The target is a CheY-subfamily two-component response regulator from Cyanophyceae.

Target sequence: MSHKQILIVDDDDTVRATVEFSLEVTTNWKILTACSGKEGLSLAQSKSPDLIILDVMMPVLDGIEVLQQLRTNISTQKIPVIFLTAKTLTQEQQKLKNLGVQGIISKPFDAINLEKQICLLLDW

Starting nanobody, numbered sequentially along the chain: QLQLVESGGGLVQAGGSLRLSCTASGSVSKMGWFRQGPGKEREFVAVISVAGGYTYYVDSVKGRFTISRDNAKNTLYLQMNSLKSEDTAVYYCAARDEGDAPESYWGKGTRVTVSS

In silico complex, binder last:
């Protein structure tokens, strides 16, 4: 199994800890965490993760703004992004998909099957 | 290798309480509980960081369940109060060991049945 490095960007401590532990107990992937959009951008640039799991609704710098900045920086513009969102309306989710992400995972999520969902979305 | 042994499962009436235990055979950096209800996927319940003292819970159990550790006994606990029928599941202990290349381990599970 490939050793992947995943960056999780979410300001909710519970969501971040849940995703981290769930992936740790189901994979051999290395998990990095960020509690803000700014920290997420810094780690994306310095660590070059294989995937960014990105919360949409965050204070100060939200997930859409983070994605836009990732795509304007040549060192991060090709990193796959999966949005993590509480938005349930089909029209809102379609707008997110149209931003050029690899997929969307809804909150609340199926913690034990996160690895399978990620692999399906990324064809890993 | 590292082994995790759960105990404390059983049959309990709705509104009742139950305490689960999980003993680790070696050093761990994190421990937590997952559960699998009938016909459902295994889901996260709670996690505790051994060194950091942090705990996190899935929203459906907040205020009812308490995760804790006895470091001297290398034992994880889950105190489950105000139990509901939807809490019926096999409860699994999971842990991450310490070291330069940490690995993760699962217990065999303990069954909790909440009758109405």
């Amino acid at each position: 199994m490939s050793h992947k490095q995943i960056l999780i960007v979410d300001d909710d401590d519970t969501v971040r800890a849940t995703v981290e532990f769930s992936l740790e107990v189901t994979t051999n992937w290395k998990i990095l965490t960020a509690c803000s959009g700014k920290e997420g951008l810094s780690l994306a640039q310095s660590k070059s993760p294989d995937l960014i799991i990105l919360d949409v609704m965050m204070p100060v710098l939200d997930g859409i703004e983070v994605l836009q900045q990732l795509r304007t920086n040549i060192s991060t513009q090709k990193i796959p992004v999966i949005f993590l969102t509480a938005k349930t309306l089909t029209q809102e989710q379609q707008k997110l998909k149209n931003l050029g992400v690899q997929g969307i995972i809804s909150k609340p999520f199926d913690a034990i099957n996160l690895e399978k969902q990620i692999c399906l979305l990324l064809d890993w | 290798q590292l082994q995790l042994v759960e105990s404390g499962g059983g049959l309990v009436q709705a509104g009742g309480s139950l305490r689960l235990s999980c003993t680790a055979s070696g050093s761990v950096s994190k421990m937590g509980w997952f559960r699998q209800g009938p016909g459902k996927e295994r889901e996260f319940v709670a996690v505790i960081s051994v060194a950091g003292g942090y705990t996190y819970y899935v929203d459906s159990v907040k205020g009812r369940f308490t995760i804790s550790r006895d470091n001297a006994k290398n034992t994880l606990y889950l105190q489950m109060n105000s139990l509901k029928s939807e809490d019926t599941a096999v409860y699994y202990c999971a842990a991450r060991d310490e070291g330069d290349a940490p690995e993760s381990y699962w217990g065999k599970g303990t069954r909790v049945t909440v009758s109405s």

All structures and effects described here come from computation, and none has been measured experimentally.

S104Y, near the end of the nanobody's CDR3, gives far lower predicted affinity than the starting design. Ser104 lies against the target's Val25 and hydrogen-bonds to the backbone of Glu24. With tyrosine there is no reliable model of the complex, perhaps because the ring cannot fit so close to the target helix.

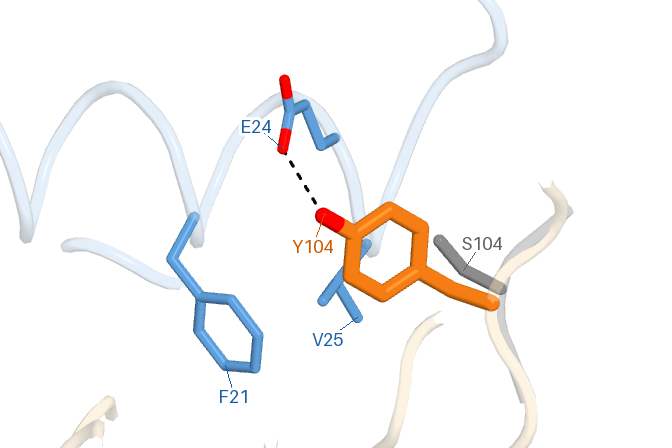
S104Y beside target Phe21, Glu24 and Val25, with the old side chain gray, the new one orange and target residues blue. In every panel, a dashed line is a polar contact in that particular model; the text counts only contacts that most of the models share.

With R96S, also in CDR3, predicted binding is essentially unchanged, and the start remains the running best. Arg96 rests on the target's Glu24 and hydrogen-bonds to its backbone. Serine makes its own hydrogen bond to Glu24, which may offset losing those contacts and the bond from the binder's Ser104.

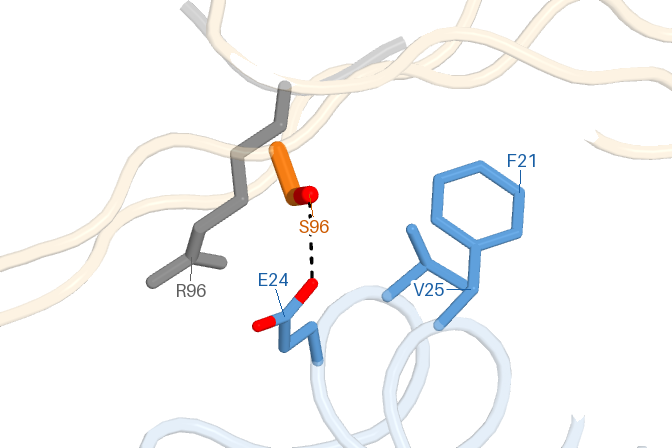
R96S with target Phe21, Glu24 and Val25.

The candidate Y56H/S104Y sharply reduces predicted binding. The binder's Tyr56, just past CDR2, normally covers target Asp13, Thr14 and Ala17, but this variant cannot be placed with confidence. S104Y does that alone, so we learn little about the histidine.

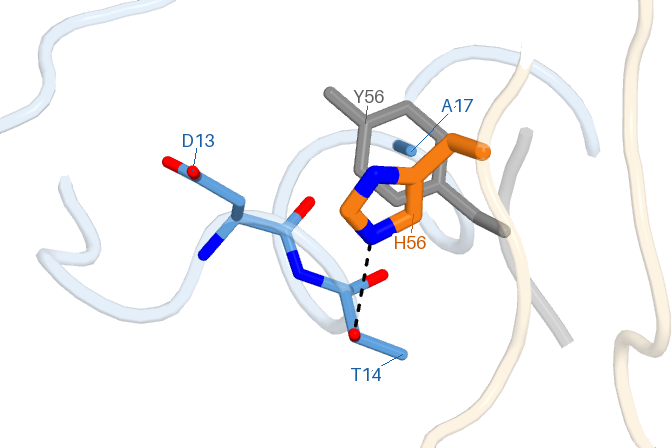
Y56H near target Asp13, Thr14 and Ala17.

Predicted affinity is much lower with S104V. Valine is far smaller than tyrosine, yet it too leaves the binding mode uncertain. Even a short branched side chain may be too much where serine meets the target's Glu24 and Val25.

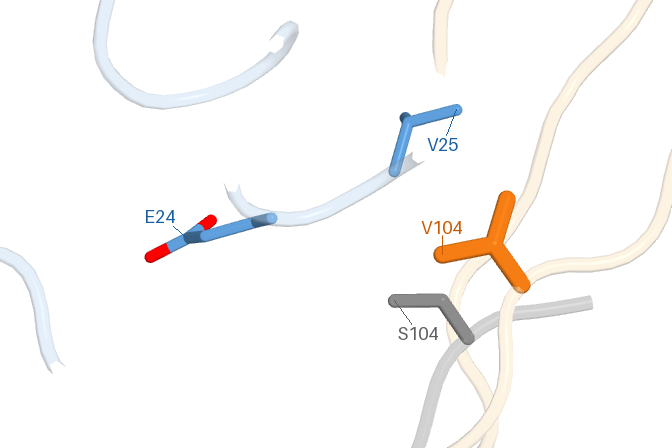
S104V next to target Glu24 and Val25.

K30V/Y56H greatly reduces predicted binding and yields no dependable pose. Lys30, in the binder's CDR1, forms salt bridges with target Glu20 and Glu24 and leans on Phe21. Valine cannot pair with those charges, a plausible cause, although its effect is not separated from that of His56.

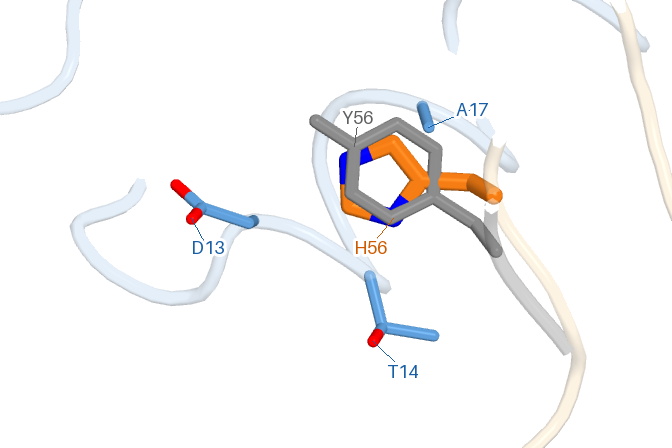
The Y56H mutation of this pair, with target Asp13, Thr14 and Ala17.

For G32R/S104I, predicted affinity is far lower. The binder's Gly32 only grazes target Phe21, so arginine may find little room, while isoleucine puts bulk at 104 in place of the hydrogen-bonding serine. No trustworthy complex emerges to show the new contacts.

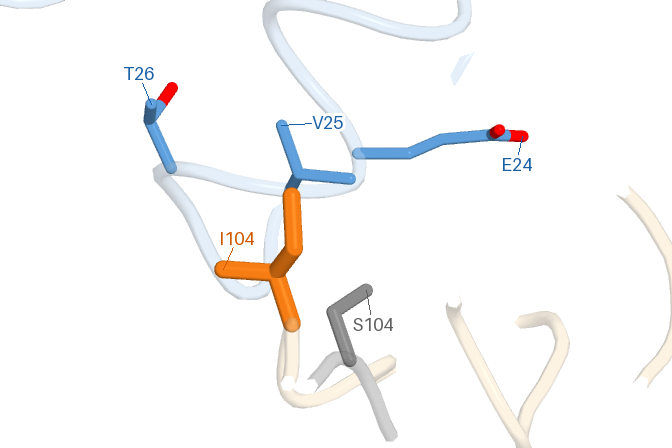
S104I laid onto the earlier design's pose, with target Glu24, Val25 and Thr26.

S104G improves predicted binding and becomes the running best. Glycine gives up serine's hydrogen bond and packing, and merely brushes target Glu24, Val25 and Thr27. Taken with the tyrosine and valine results, this suggests that clearance or backbone freedom is worth more here than a side-chain contact.

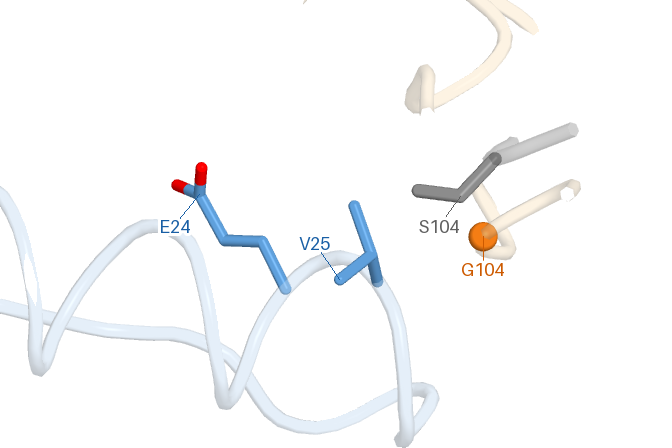
S104G opposite target Glu24 and Val25.

Adding A94V/R96S makes predicted affinity much lower. Valine touches the same target residues as Ala94, Phe21 and Val25, while Ser96 holds on to Glu24 but lacks the bond that arginine now makes to the Trp29 backbone. R96S was neutral earlier, which points toward crowding by valine, but the arginine may matter more alongside Gly104.

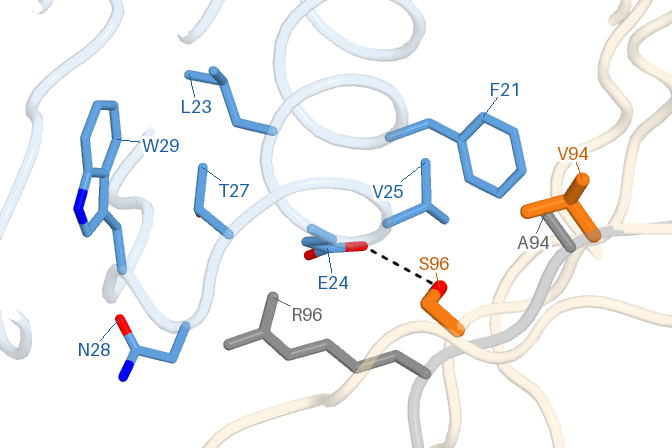
A94V/R96S with target residues including Phe21, Glu24, Val25 and Trp29.

V28T leaves predicted binding about the same and is not kept. Neither valine nor the similarly shaped threonine makes a lasting contact with the target from this CDR1 position.

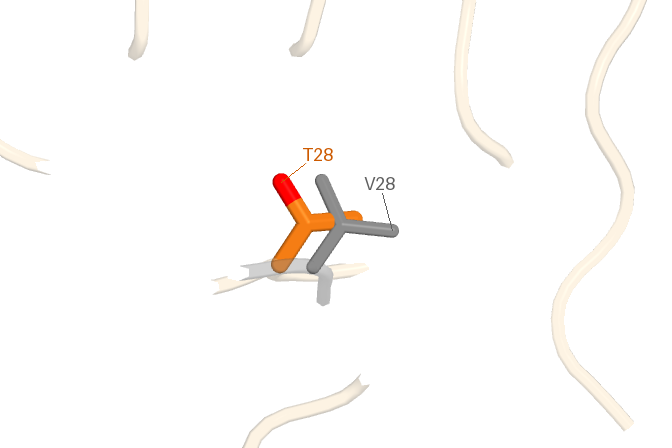
V28T, with no target residue near enough to draw.

Predicted affinity is higher with S49Y/Y105G, and both mutations are carried forward. Ser49 in CDR2 has no stable contact, whereas tyrosine reaches across to lie on target Ala17 and Glu20 and hydrogen-bonds to the latter. Binder position 105 only skims Val25 either way, so the contacts favor Tyr49 as the explanation, though this pair cannot establish it.

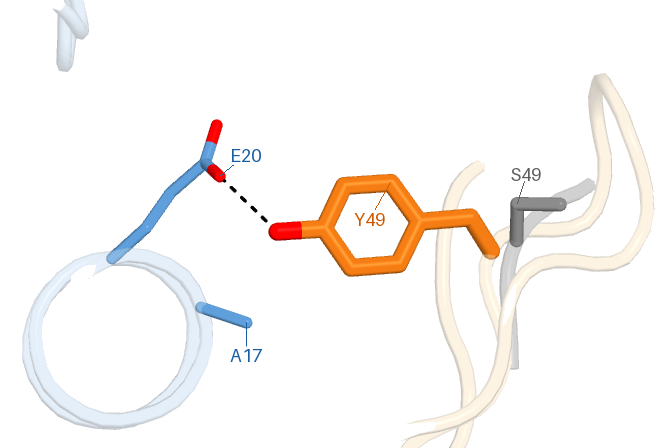
S49Y with target Ala17 and Glu20.

G32S/Y56F strongly reduces predicted binding. The nanobody shifts, and Phe56 sits on target Phe21 instead of Asp13 and Ala17. The binder's Lys30 loses its salt bridge to Glu20 and its contact with Phe21, and its Phe34 leaves Val25. New packing by binder Glu41 on Pro108 and Phe109 apparently does not compensate. Either the added side chain at 32 or the missing hydroxyl at 56 could drive the move.

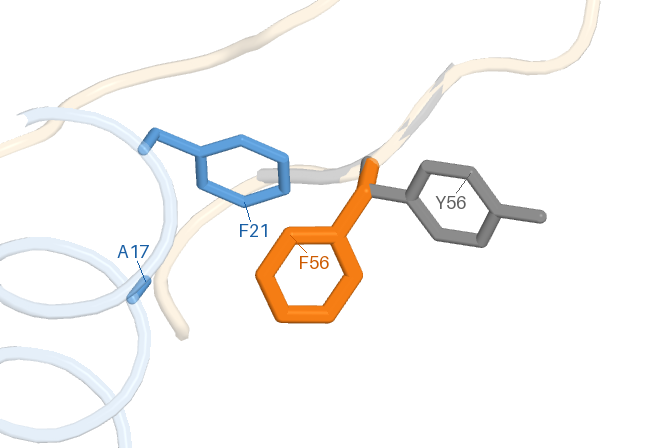
Y56F with target Ala17 and Phe21, the old binder laid onto the new pose.

V47Y/E103Q brings a large drop in predicted affinity. Binder residue 47 stays on target Phe21, but Tyr49 loses its hydrogen bond to Glu20, and Lys30 and Phe34 lose their packing on Glu24 and Val25, as if the larger ring wedges the surfaces apart. The glutamine also gives up Glu103's faint contact with target Glu24 and Asn28, and may contribute.

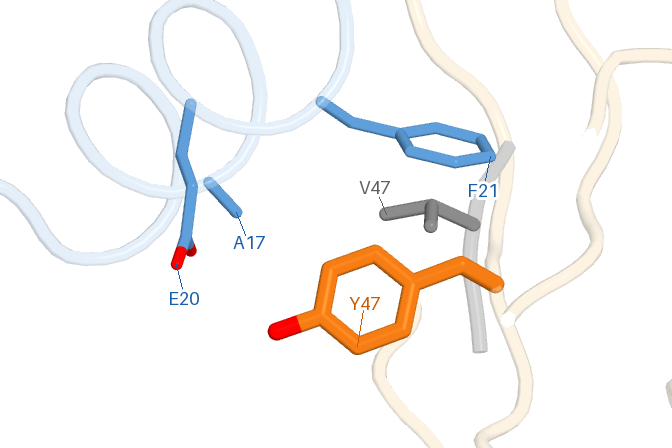
V47Y among target Ala17, Glu20 and Phe21.

With V47A/Y56D, predicted binding is greatly reduced. Alanine still touches target Phe21, but Asp56 abandons tyrosine's patch on Asp13 and Ala17, possibly because it is short and repelled by Asp13. The pose moves, breaking the binder's Lys30 salt bridge to Glu20 and pulling its Phe34 off Val25.

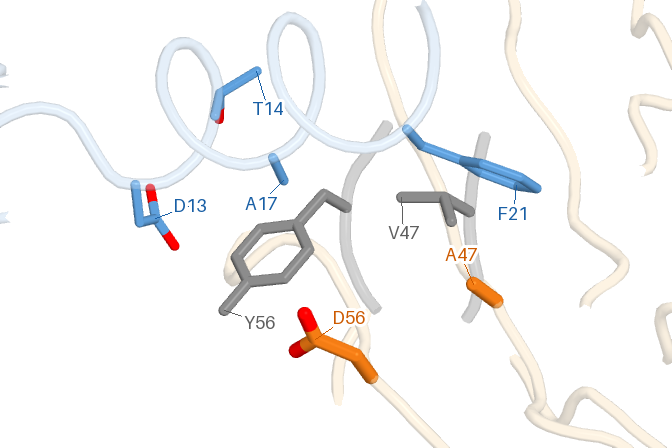
V47A/Y56D with target Asp13, Thr14, Ala17 and Phe21.

Y54D/G105Y has higher predicted affinity and takes over as the running best. It restores the binder's original Tyr105 and puts an acid in CDR2. Neither new residue touches the target consistently, nor did Tyr54, and Gly105 only skimmed Val25, so the contacts do not explain the gain.

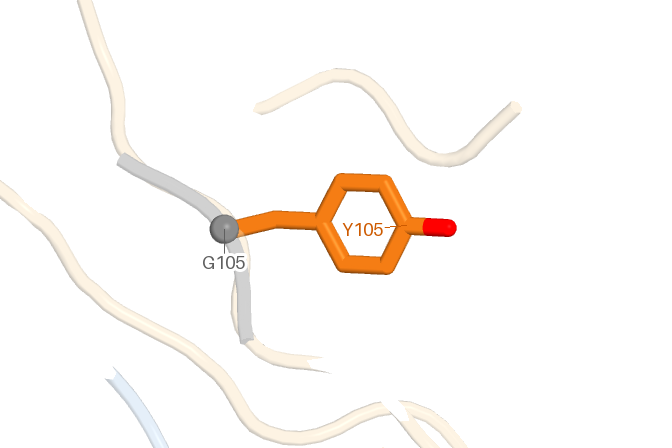
G105Y, with no target residue within drawing distance.

K30Y/V47H lowers predicted affinity by a wide margin. Tyr30 still lies on target Phe21 and Glu24, and His47 adds Ala17 to valine's contact with Phe21. However, the lysine's salt bridges are gone, as are the bonds from binder Arg96 and Trp106 to the backbone of Trp29 and Val25. Packing seems a poor substitute for these polar interactions.

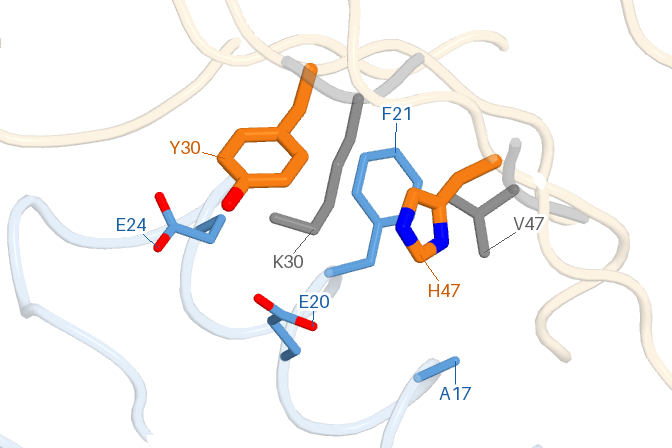
K30Y/V47H facing target Ala17, Glu20, Phe21 and Glu24.

Predicted binding is reduced by R96I/G104A. In the running best, Arg96 hydrogen-bonds to the target backbone at Glu24, Thr27 and Trp29, where the helix runs into a loop. Isoleucine offers only packing on Phe21, Glu24 and Val25, and Ala104 settles against Val25 while the binder's Ala94 loses it. Both the lost bonds and the added methyl could be responsible.

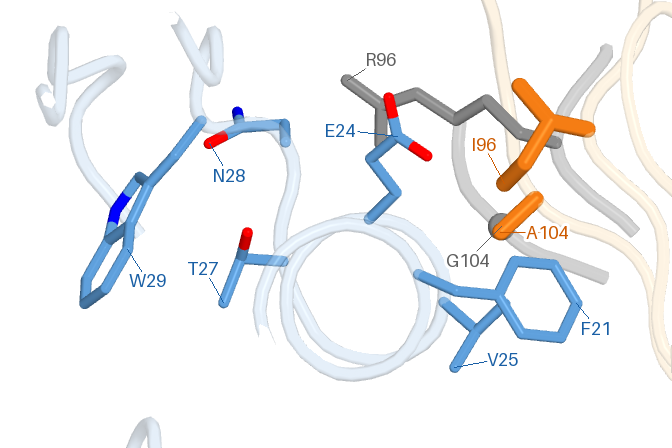
R96I/G104A with target residues including Glu24, Val25, Thr27 and Trp29.

The candidate A94E/R96V has much lower predicted affinity. Glu94 keeps alanine's contacts with target Phe21 and Val25, presumably at the cost of burying a charge against hydrophobic side chains. Val96 touches Phe21 and Glu24 but cannot supply arginine's hydrogen bonds.

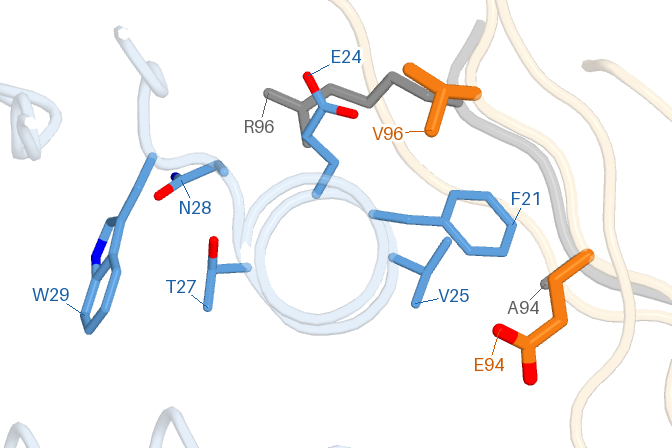
A94E/R96V with target residues including Phe21, Glu24, Val25 and Trp29.

Y49I reduces predicted binding. Isoleucine keeps neither tyrosine's packing on target Ala17 and Glu20 nor its hydrogen bond, and the binder's Lys30 also stops packing against Glu20. This single mutation supports a role for Tyr49 itself, probably through its reach and its hydroxyl.

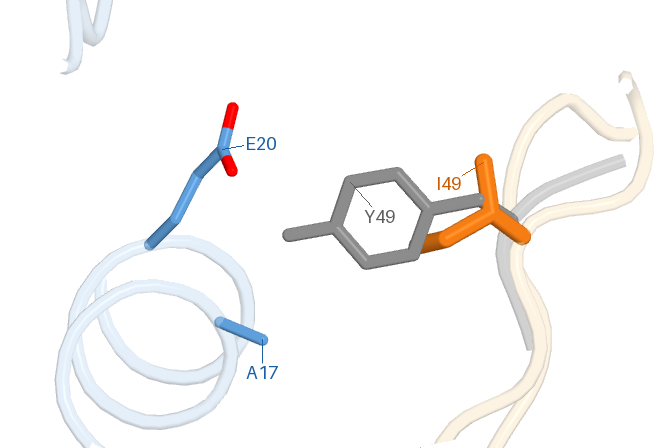
Y49I beside target Ala17 and Glu20.

The best design overall carries S49Y/Y54D/S104G, with a confidently modelled interface and far higher predicted affinity than the start.

Final sequence: QLQLVESGGGLVQAGGSLRLSCTASGSVSKMGWFRQGPGKEREFVAVIYVAGGDTYYVDSVKGRFTISRDNAKNTLYLQMNSLKSEDTAVYYCAARDEGDAPEGYWGKGTRVTVSS

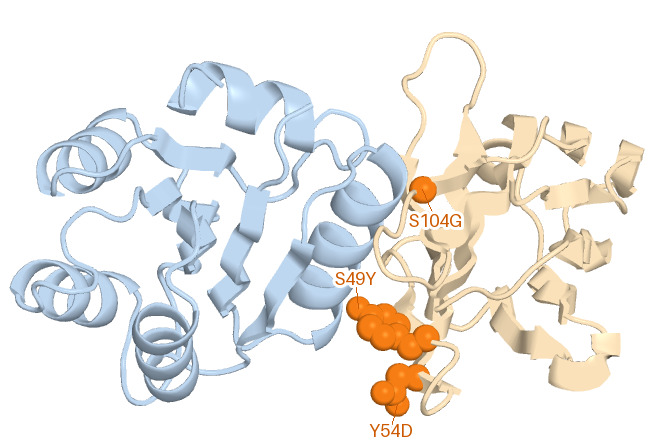
The whole final complex, with the target pale blue, the binder pale orange and side chains that differ from the start as orange spheres.

The predictions favor a binder that covers the target's Phe21 and Val25 with a close-fitting hydrophobic surface, here Phe34, Phe44, Val47, Ala94 and Trp106, with Phe34, Arg42 and Trp106 also meeting Ile112. Around that core they favor a positive residue at binder position 30 to pair with Glu20 and Glu24, and a long hydrogen-bond donor such as arginine at 96 for the backbone at the helix end, although serine is tolerated there in the starting design. Tyrosine suits position 49, against target Ala17 and Glu20, and position 56, against Asp13 and Ala17. At 104, glycine is preferred.

The clearest things to avoid are a bulky or branched side chain at 104 and the loss of Tyr49. On the less certain evidence of paired mutations, the predictions also disfavor enlarging Gly32, adding bulk or charge at 94, resizing Val47, and replacing Lys30 or Tyr56.